Glycine cleavage system H protein, here from Flavobacteriaceae, poses a problem of mixed chemistry. At the site in question, strands bearing aliphatic and aromatic side chains lie beside acidic residues and an asparagine-rich loop. A binder must cover the greasy surface while satisfying the polar groups it buries.

Target sequence: MLQVPKNRYYTKDHLWLQKIGIYDFYVGITDFGQKELGTIDLIELTPKKKLLKEGTSWGVVYGINNILNLMTPFDCVILERNEELQKHITYINTAPYKYWFAILSSKIETASLLTYQEYKELTQ

The starting binder was a nanobody: QVQLQESGGGLVQAGGSLRLSCAASGNSISDYIIGWYRQAPGKEREFVAAIKDDGSPVYADSVKGRFTISRDNAKNTVYLQMNSLKPEDTAVYYCASSNFGYWGQGTQVTVSS

Folding the sequences together gives this model.
Amino acid sequence: MLQVPKNRYYTKDHLWLQKIGIYDFYVGITDFGQKELGTIDLIELTPKKKLLKEGTSWGVVYGINNILNLMTPFDCVILERNEELQKHITYINTAPYKYWFAILSSKIETASLLTYQEYKELTQ
Amino acid sequence: QVQLQESGGGLVQAGGSLRLSCAASGNSISDYIIGWYRQAPGKEREFVAAIKDDGSPVYADSVKGRFTISRDNAKNTVYLQMNSLKPEDTAVYYCASSNFGYWGQGTQVTVSS
Repeated sequence: MLQVPKNRYYTKDHLWLQKIGIYDFYVGITDFGQKELGTIDLIELTPKKKLLKEGTSWGVVYGINNILNLMTPFDCVILERNEELQKHITYINTAPYKYWFAILSSKIETASLLTYQEYKELTQ
Repeated sequence: QVQLQESGGGLVQAGGSLRLSCAASGNSISDYIIGWYRQAPGKEREFVAAIKDDGSPVYADSVKGRFTISRDNAKNTVYLQMNSLKPEDTAVYYCASSNFGYWGQGTQVTVSS
């Protein structure tokens, strides 16, 4: 069964966001996203500290079944990339909510993101 | 939403070449990453190649140096040039846009020894 934790926000492009500070979020891909991708072969992430407009690609995930272009859900800055992710790509397939891809910084209101219930309805 | 149709498959002898096409209808593919995948009977599907919106290609190790992916945004089409074909390249080939576009029916490639 698909996992959709209640303590996160979601996007229509299959990202989860977990607030970790006033403006900061961990971001990763959802269980639905990793299942649709299949086994992940390659991950490309944009350089950190770059200002990105809403809807800009900040990375790409290549799986055996599909490709997920990682689109920013709002105007943001990539503060950090998870340096360990490239060494353990398959952990994303087994524990997608534990292995974050990046830290995003933005002043966005979380009300503009999907709740877990809205995301469950999107992916049923 | 982009609808994709694969074509260009067929029967070819080992060492030969084929060019597959992935023609899009509906919206333009200029903003999408387009990928090629293949699946042989009884085997798991595998990634073959992708071309990003900026024209940058990505290849699976098994096809590097033999396959070339390209895009023609004016014709709304992506191509996979397959050279030096081997019997193990035999499969149904599919294209799909990024972010979980619909799979087409695919195009059969058969490489005889």

Residues are numbered sequentially along each chain, not by an antibody convention. All structures were computed, and every reported effect rests on a prediction of the interface rather than a measurement. The starting design served as the first lead.

## Round 1: Ala50

The first mutation put phenylalanine in place of the binder's Ala50, a CDR2 residue that rested against target Tyr62. With it, the binder was expected to bind far less tightly. No reliable complex emerged, perhaps because the ring needed more room than Tyr62 allowed.

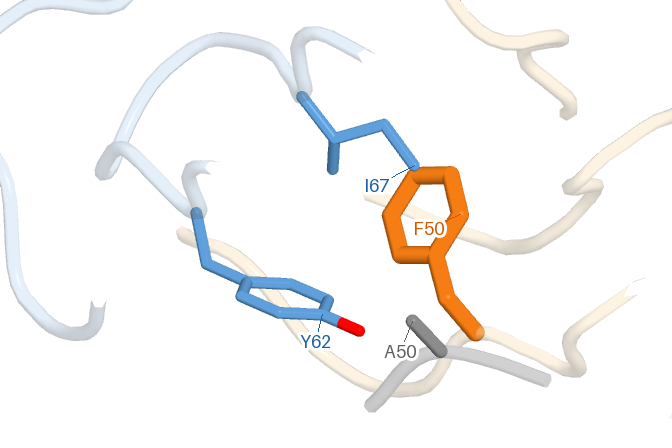
Phenylalanine in place of Ala50 near target Tyr62 and Ile67, with the old side chain gray, the new one orange and target residues blue. Throughout, dashed lines are the polar contacts of just the one model drawn; a bond that most other predictions lack is treated as absent in the text.

## Round 2: Ile33, Val58 and Phe100

Valine replaced Ile33 (CDR1), which touched target Val60, Ile67 and Asn69; glutamine replaced Val58 (CDR2), which touched target Tyr62; and proline replaced Phe100 (CDR3), which lay among target His14, Phe32, Gly33, Glu36, Leu37, Asn66 and Leu68. The variant was predicted to bind with about unchanged strength, and the lead stood. Val33 kept the same partners, Gln58 added target Leu42 and Glu44, and Pro100 made no lasting contact. Gains elsewhere may have offset the missing ring.

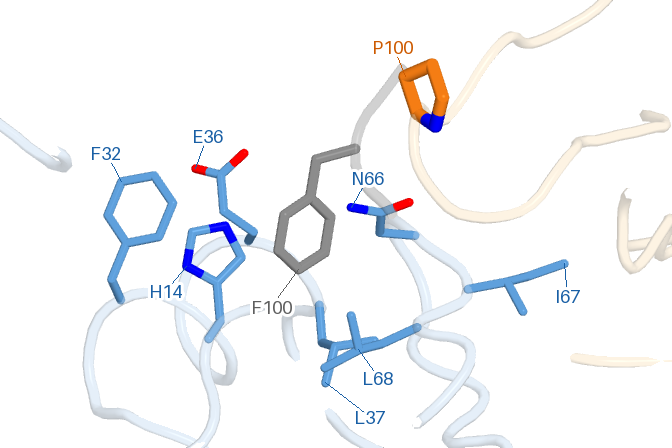
Proline in place of Phe100, with target His14, Phe32, Glu36 and Leu37.

## Round 3: Gly35

Asparagine was tried in place of Gly35, a CDR1 residue that grazed target Ile67. The model suggested lower affinity than before. Asn35 reached Ile67, but the binder's framework Tyr37 lost its hydrogen bond to that residue's backbone. A polar amide probably suited this hydrocarbon neighbor poorly.

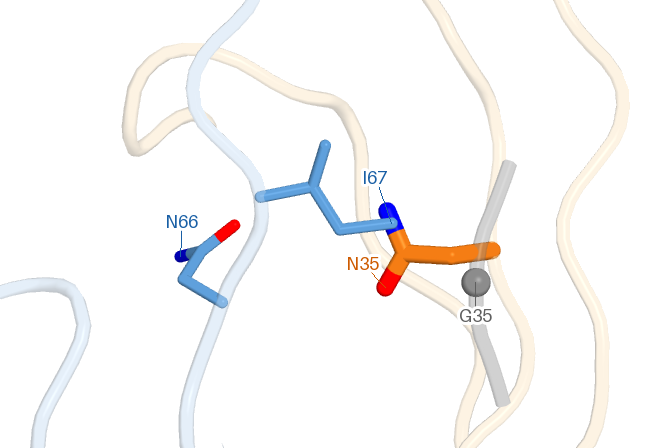
Asparagine in place of Gly35, with target Asn66 and Ile67.

## Round 4: Gly35, Asn99 and Phe100

Phenylalanine replaced Gly35, serine replaced Asn99 and isoleucine replaced Phe100. In CDR3, Asn99 had hydrogen-bonded to target Asp13 and the backbones of Ile67 and Asn69. Predicted affinity was severely compromised. Without a credible complex, crowding at 35 could not be separated from losses in CDR3.

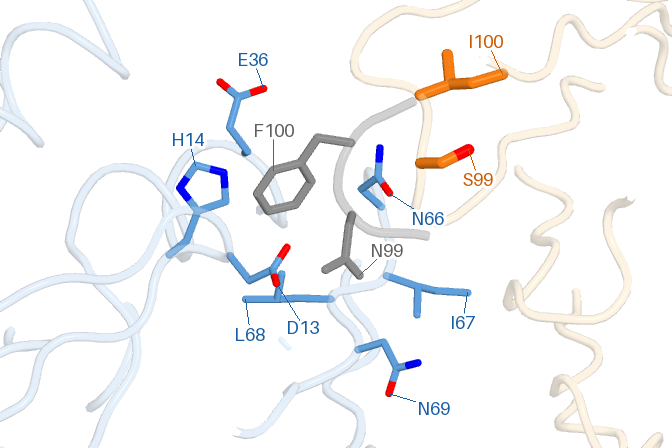
Ile100 and Ser99 laid onto the lead's pose, near target Asp13, His14 and Asn69.

## Round 5: Ser98

Glycine took the place of Ser98, which leaned on target Ile67 from CDR3. The binder was expected to bind less tightly. Gly98 only brushed target Asn66 and Ile67, and the hydrogen bond from Tyr37 to Ile67 disappeared. The loop may have become too flexible.

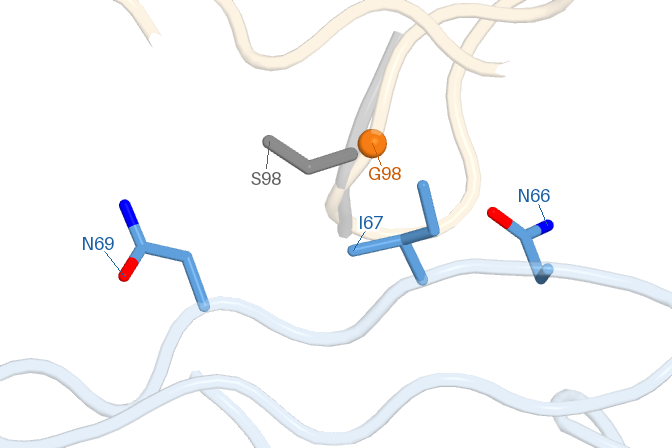
Glycine in place of Ser98, with target Asn66, Ile67 and Asn69.

## Round 6: Ala50, Ser98 and Phe100

Lysine replaced Ala50, beside target Tyr62, and arginine replaced Ser98, beside target Ile67, while isoleucine replaced Phe100. Bearing these mutations, the binder was predicted to bind much less strongly. Its placement was uncertain. Long cationic side chains may have fitted badly where small ones had sat, though no mutation was isolated.

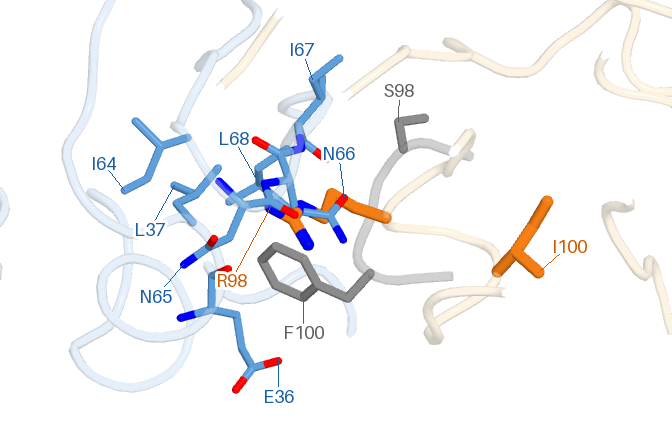
Ile100 and Arg98 laid onto the lead's pose, near target Glu36, Asn66 and Ile67.

## Round 7: Phe100

Methionine alone was put in place of Phe100, whose ring reached toward target His14 and Phe32. Modelled affinity fell far below the lead's. Met100 retained only target Glu36, Asn66 and Leu68. Thinner packing was an incomplete explanation, since the proline variant had lost more without penalty, albeit alongside other mutations.

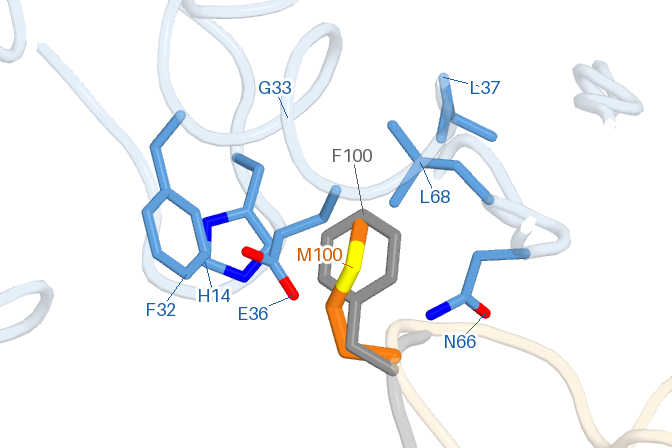
Methionine in place of Phe100, with target His14, Phe32, Glu36 and Leu68.

## Round 8: Ala50

Tyrosine was introduced in place of Ala50, facing target Tyr62. Predicted affinity was badly compromised, and no dependable arrangement was found. As with phenylalanine, bulk was the likely cause.

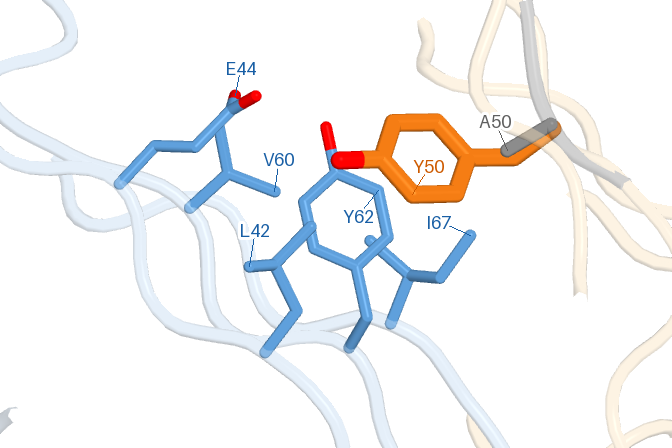
Tyr50 laid onto the lead's pose, near target Val60, Tyr62 and Ile67.

## Round 9: Val58, Phe100 and Gly101

Isoleucines replaced Phe100 and Val58, the neighbor of target Tyr62, and glutamine replaced Gly101, which skimmed target Asn66 from CDR3. The binder was expected to bind far less tightly. No convincing complex formed. Every variant carrying Ile100 had fared similarly, but always with other mutations present.

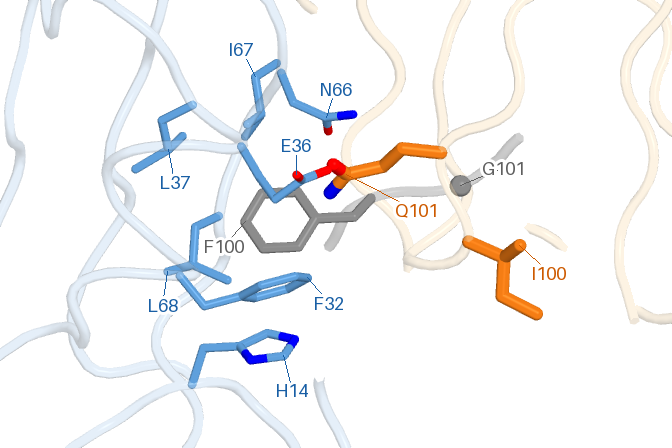
Ile100 and Gln101 laid onto the lead's pose, near target His14, Glu36 and Asn66.

## Round 10: Asn99

Glycine was put in place of Asn99, the partner of target Asp13, Ile67, Leu68 and Asn69. This binder was predicted to bind much less strongly and had no settled position on the target. The amide probably anchored CDR3 through its hydrogen bonds.

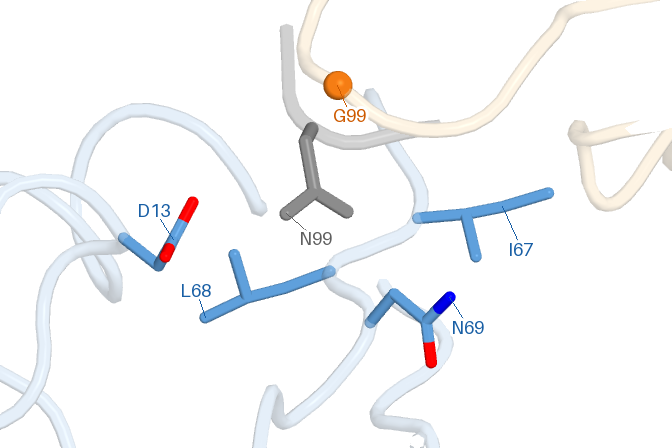
Glycine in place of Asn99, with target Asp13, Ile67, Leu68 and Asn69.

## Round 11: Ala50, Ser97 and Phe100

Valine replaced Ala50, tyrosine replaced Phe100, and aspartate replaced Ser97, a CDR3 residue in glancing contact with target Asn66. The model suggested far lower affinity and offered no trustworthy complex. Extra bulk or a charge near the target's acidic residues might have been responsible.

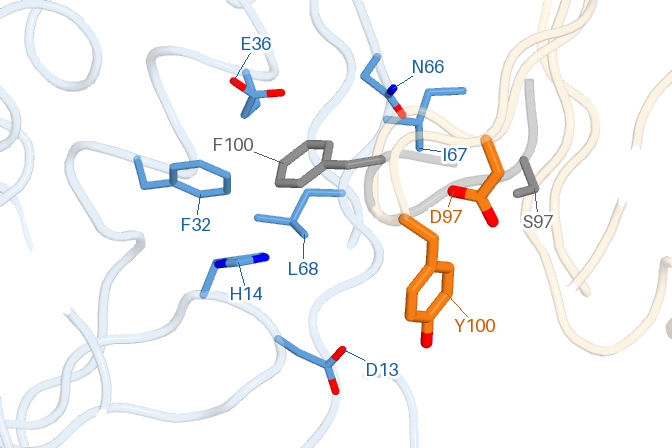
Tyr100 and Asp97 laid onto the lead's pose, near target Asp13, Glu36 and Asn66.

## Round 12: Val58, Ser98 and Asn99

Isoleucine replaced Val58, threonine replaced Ser98, and aspartate replaced Asn99, the hydrogen-bond partner of target Asp13. Predicted affinity suffered greatly, with no well-defined complex. Aspartate lacks the amide's donor group and could have repelled Asp13, although it was not tested alone.

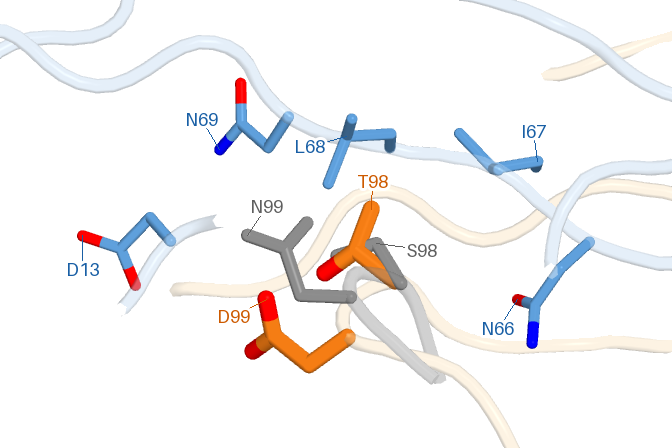
Asp99 and Thr98, with target Asp13, Asn66, Ile67 and Asn69.

## Round 13: Phe100

Asparagine took the place of Phe100, which had covered target Leu37, Leu68 and their neighbors. The binder was expected to bind less tightly. Asn100 scarcely reached target Asn65 and Asn66. The contacts did not explain why this cost less than methionine had.

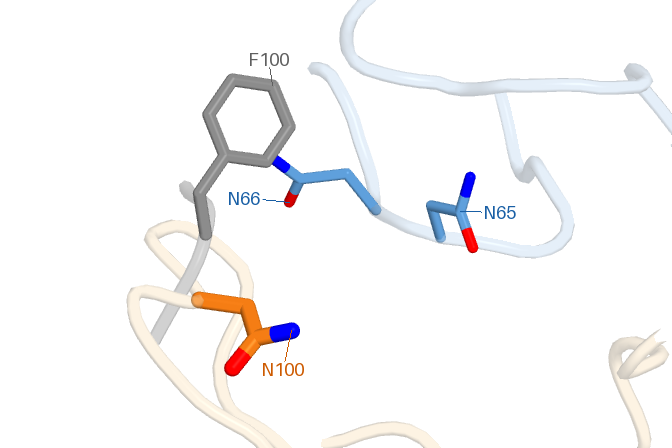
Asparagine in place of Phe100 near target Asn65 and Asn66, with the old binder laid onto the new pose.

## Round 14: Ile33, Gly35 and Val58

Threonine replaced Ile33, on target Val60, Ile67 and Asn69, and prolines replaced Gly35, near target Ile67, and Val58, on target Tyr62. The variant was predicted to bind more strongly and became the current lead.

The binder shifted on the target. Thr33 kept Val60 and Ile67 and hydrogen-bonded through its backbone to Asn69. Pro35 settled against Ile67, while Pro58 had no persistent partner. The binder's Tyr32 now reached target Asn69 and Met71, and its Tyr37 traded the backbone of Ile67 for that of Gly63. Proline's compact, nonpolar ring plausibly suited Ile67, but the credit belonged to the mutations jointly.

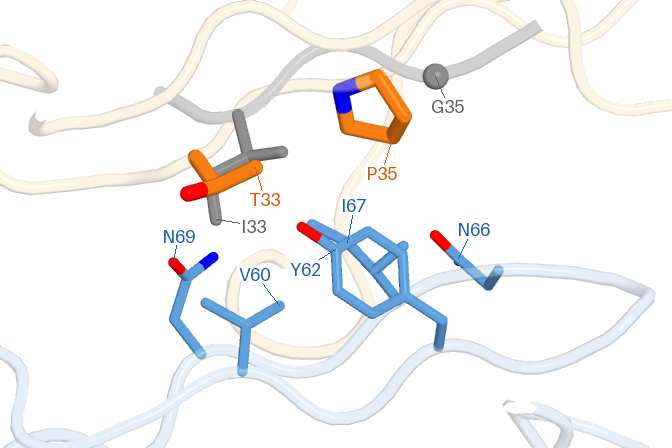
Thr33 and Pro35, with target Val60, Tyr62, Ile67 and Asn69.

## Round 15: Thr33

Valine was put in place of the current lead's Thr33, which touched target Val60, Ile67 and Asn69. Modelled affinity dropped sharply, and no reliable complex remained. The side chains are nearly the same shape, so the hydroxyl apparently mattered, though the observed backbone hydrogen bond did not explain why. Valine's tolerance in round 2 suggested a need specific to the new setting.

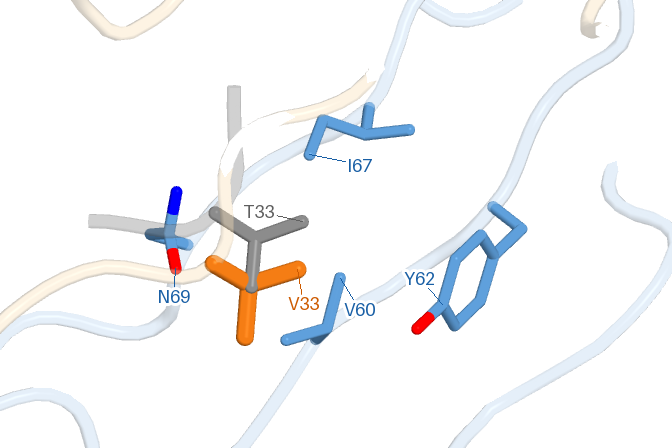
Valine in place of Thr33, with target Val60, Ile67 and Asn69.

## Round 16: Thr33

Phenylalanine was tried in place of Thr33, against target Val60 and Ile67. Predicted affinity was severely compromised, and the binder's position was unresolved. The ring lacked a hydroxyl and was probably also too large.

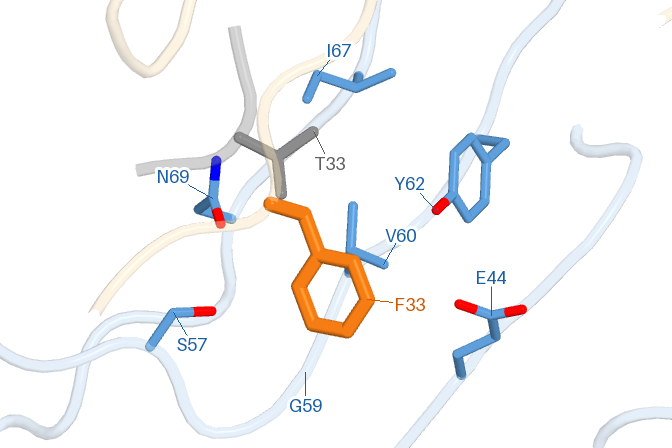
Phenylalanine in place of Thr33, with target Val60, Tyr62, Ile67 and Asn69.

## Round 17: Lys52

Histidine replaced Lys52, a CDR2 residue that formed a salt bridge with target Glu44. The binder was expected to bind more tightly, and this variant became the current lead. His52 only lightly touched target Glu44, Val60 and Tyr62, so new contacts did not explain the gain. An exposed salt bridge may have been worth little after the cost of desolvating and ordering lysine.

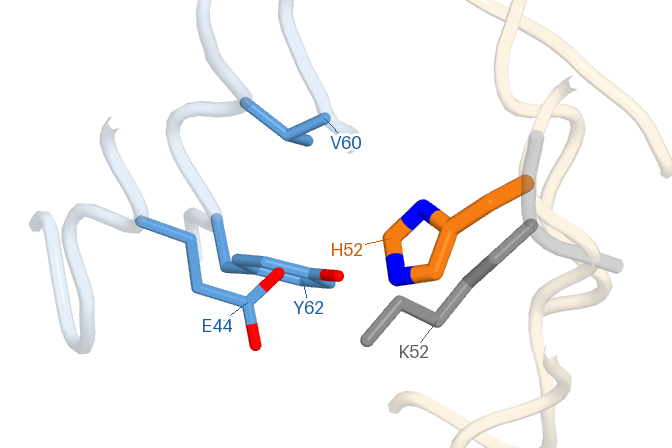
Histidine in place of Lys52, with target Glu44, Val60 and Tyr62.

## Round 18: Thr33, Pro35 and His52

Valine replaced Thr33 and glycine replaced Pro35, both on target Ile67, while lysine replaced His52, near target Glu44. The variant was predicted to bind much less strongly, and the lead stood. The salt bridge returned, but the binder shifted, Gly35 hardly met Ile67, and Tyr32 left target Asn69 and Met71. Undoing the CDR1 arrangement probably contributed.

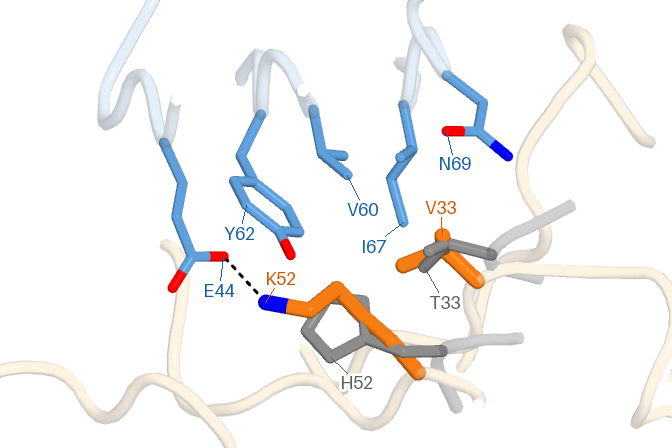
Val33 and Lys52, with target Glu44, Val60, Tyr62 and Ile67.

## What the target wants

The best design came from round 17, carried Thr33, Pro35, His52 and Pro58, and was predicted to bind far better than the start: QVQLQESGGGLVQAGGSLRLSCAASGNSISDYTIPWYRQAPGKEREFVAAIHDDGSPPYADSVKGRFTISRDNAKNTVYLQMNSLKPEDTAVYYCASSNFGYWGQGTQVTVSS

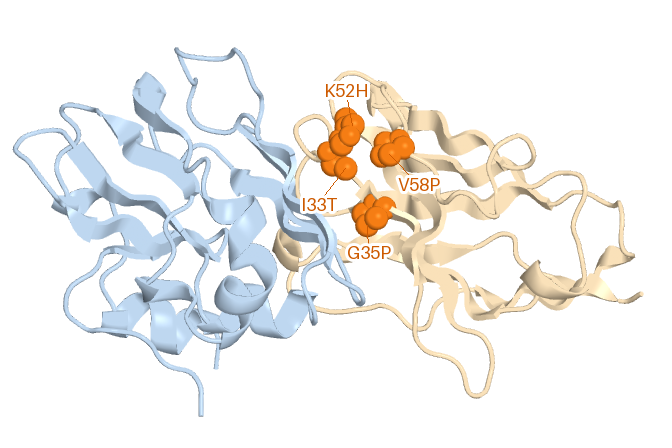
The final complex, with the target pale blue, the binder pale orange and side chains differing from the start as orange spheres.

The predictions favored a close fit around the target's stretch from Tyr62 to Asn69. In CDR1, they favored threonine at 33 and compact proline at 35 against target Ile67, with Tyr32 covering target Asn69 and Met71. From the framework, Tyr37 hydrogen-bonded to the target backbone at Gly63 and Asn66, Phe47 met target Tyr62, and Arg45 and Trp103 met target Asn65. CDR3 needed small polar side chains: Ser97, Ser98 and Asn99 together hydrogen-bonded to target Asp13, Asn66, Ile67 and Asn69.

Histidine was preferred at 52, even at the price of a salt bridge. Phe100 outperformed its single replacements in the starting design, yet was not among the final contacts. The predictions argued against aromatic rings at 50, glycine at 98 or 99, asparagine at 35, and valine or phenylalanine at 33 once the prolines were present.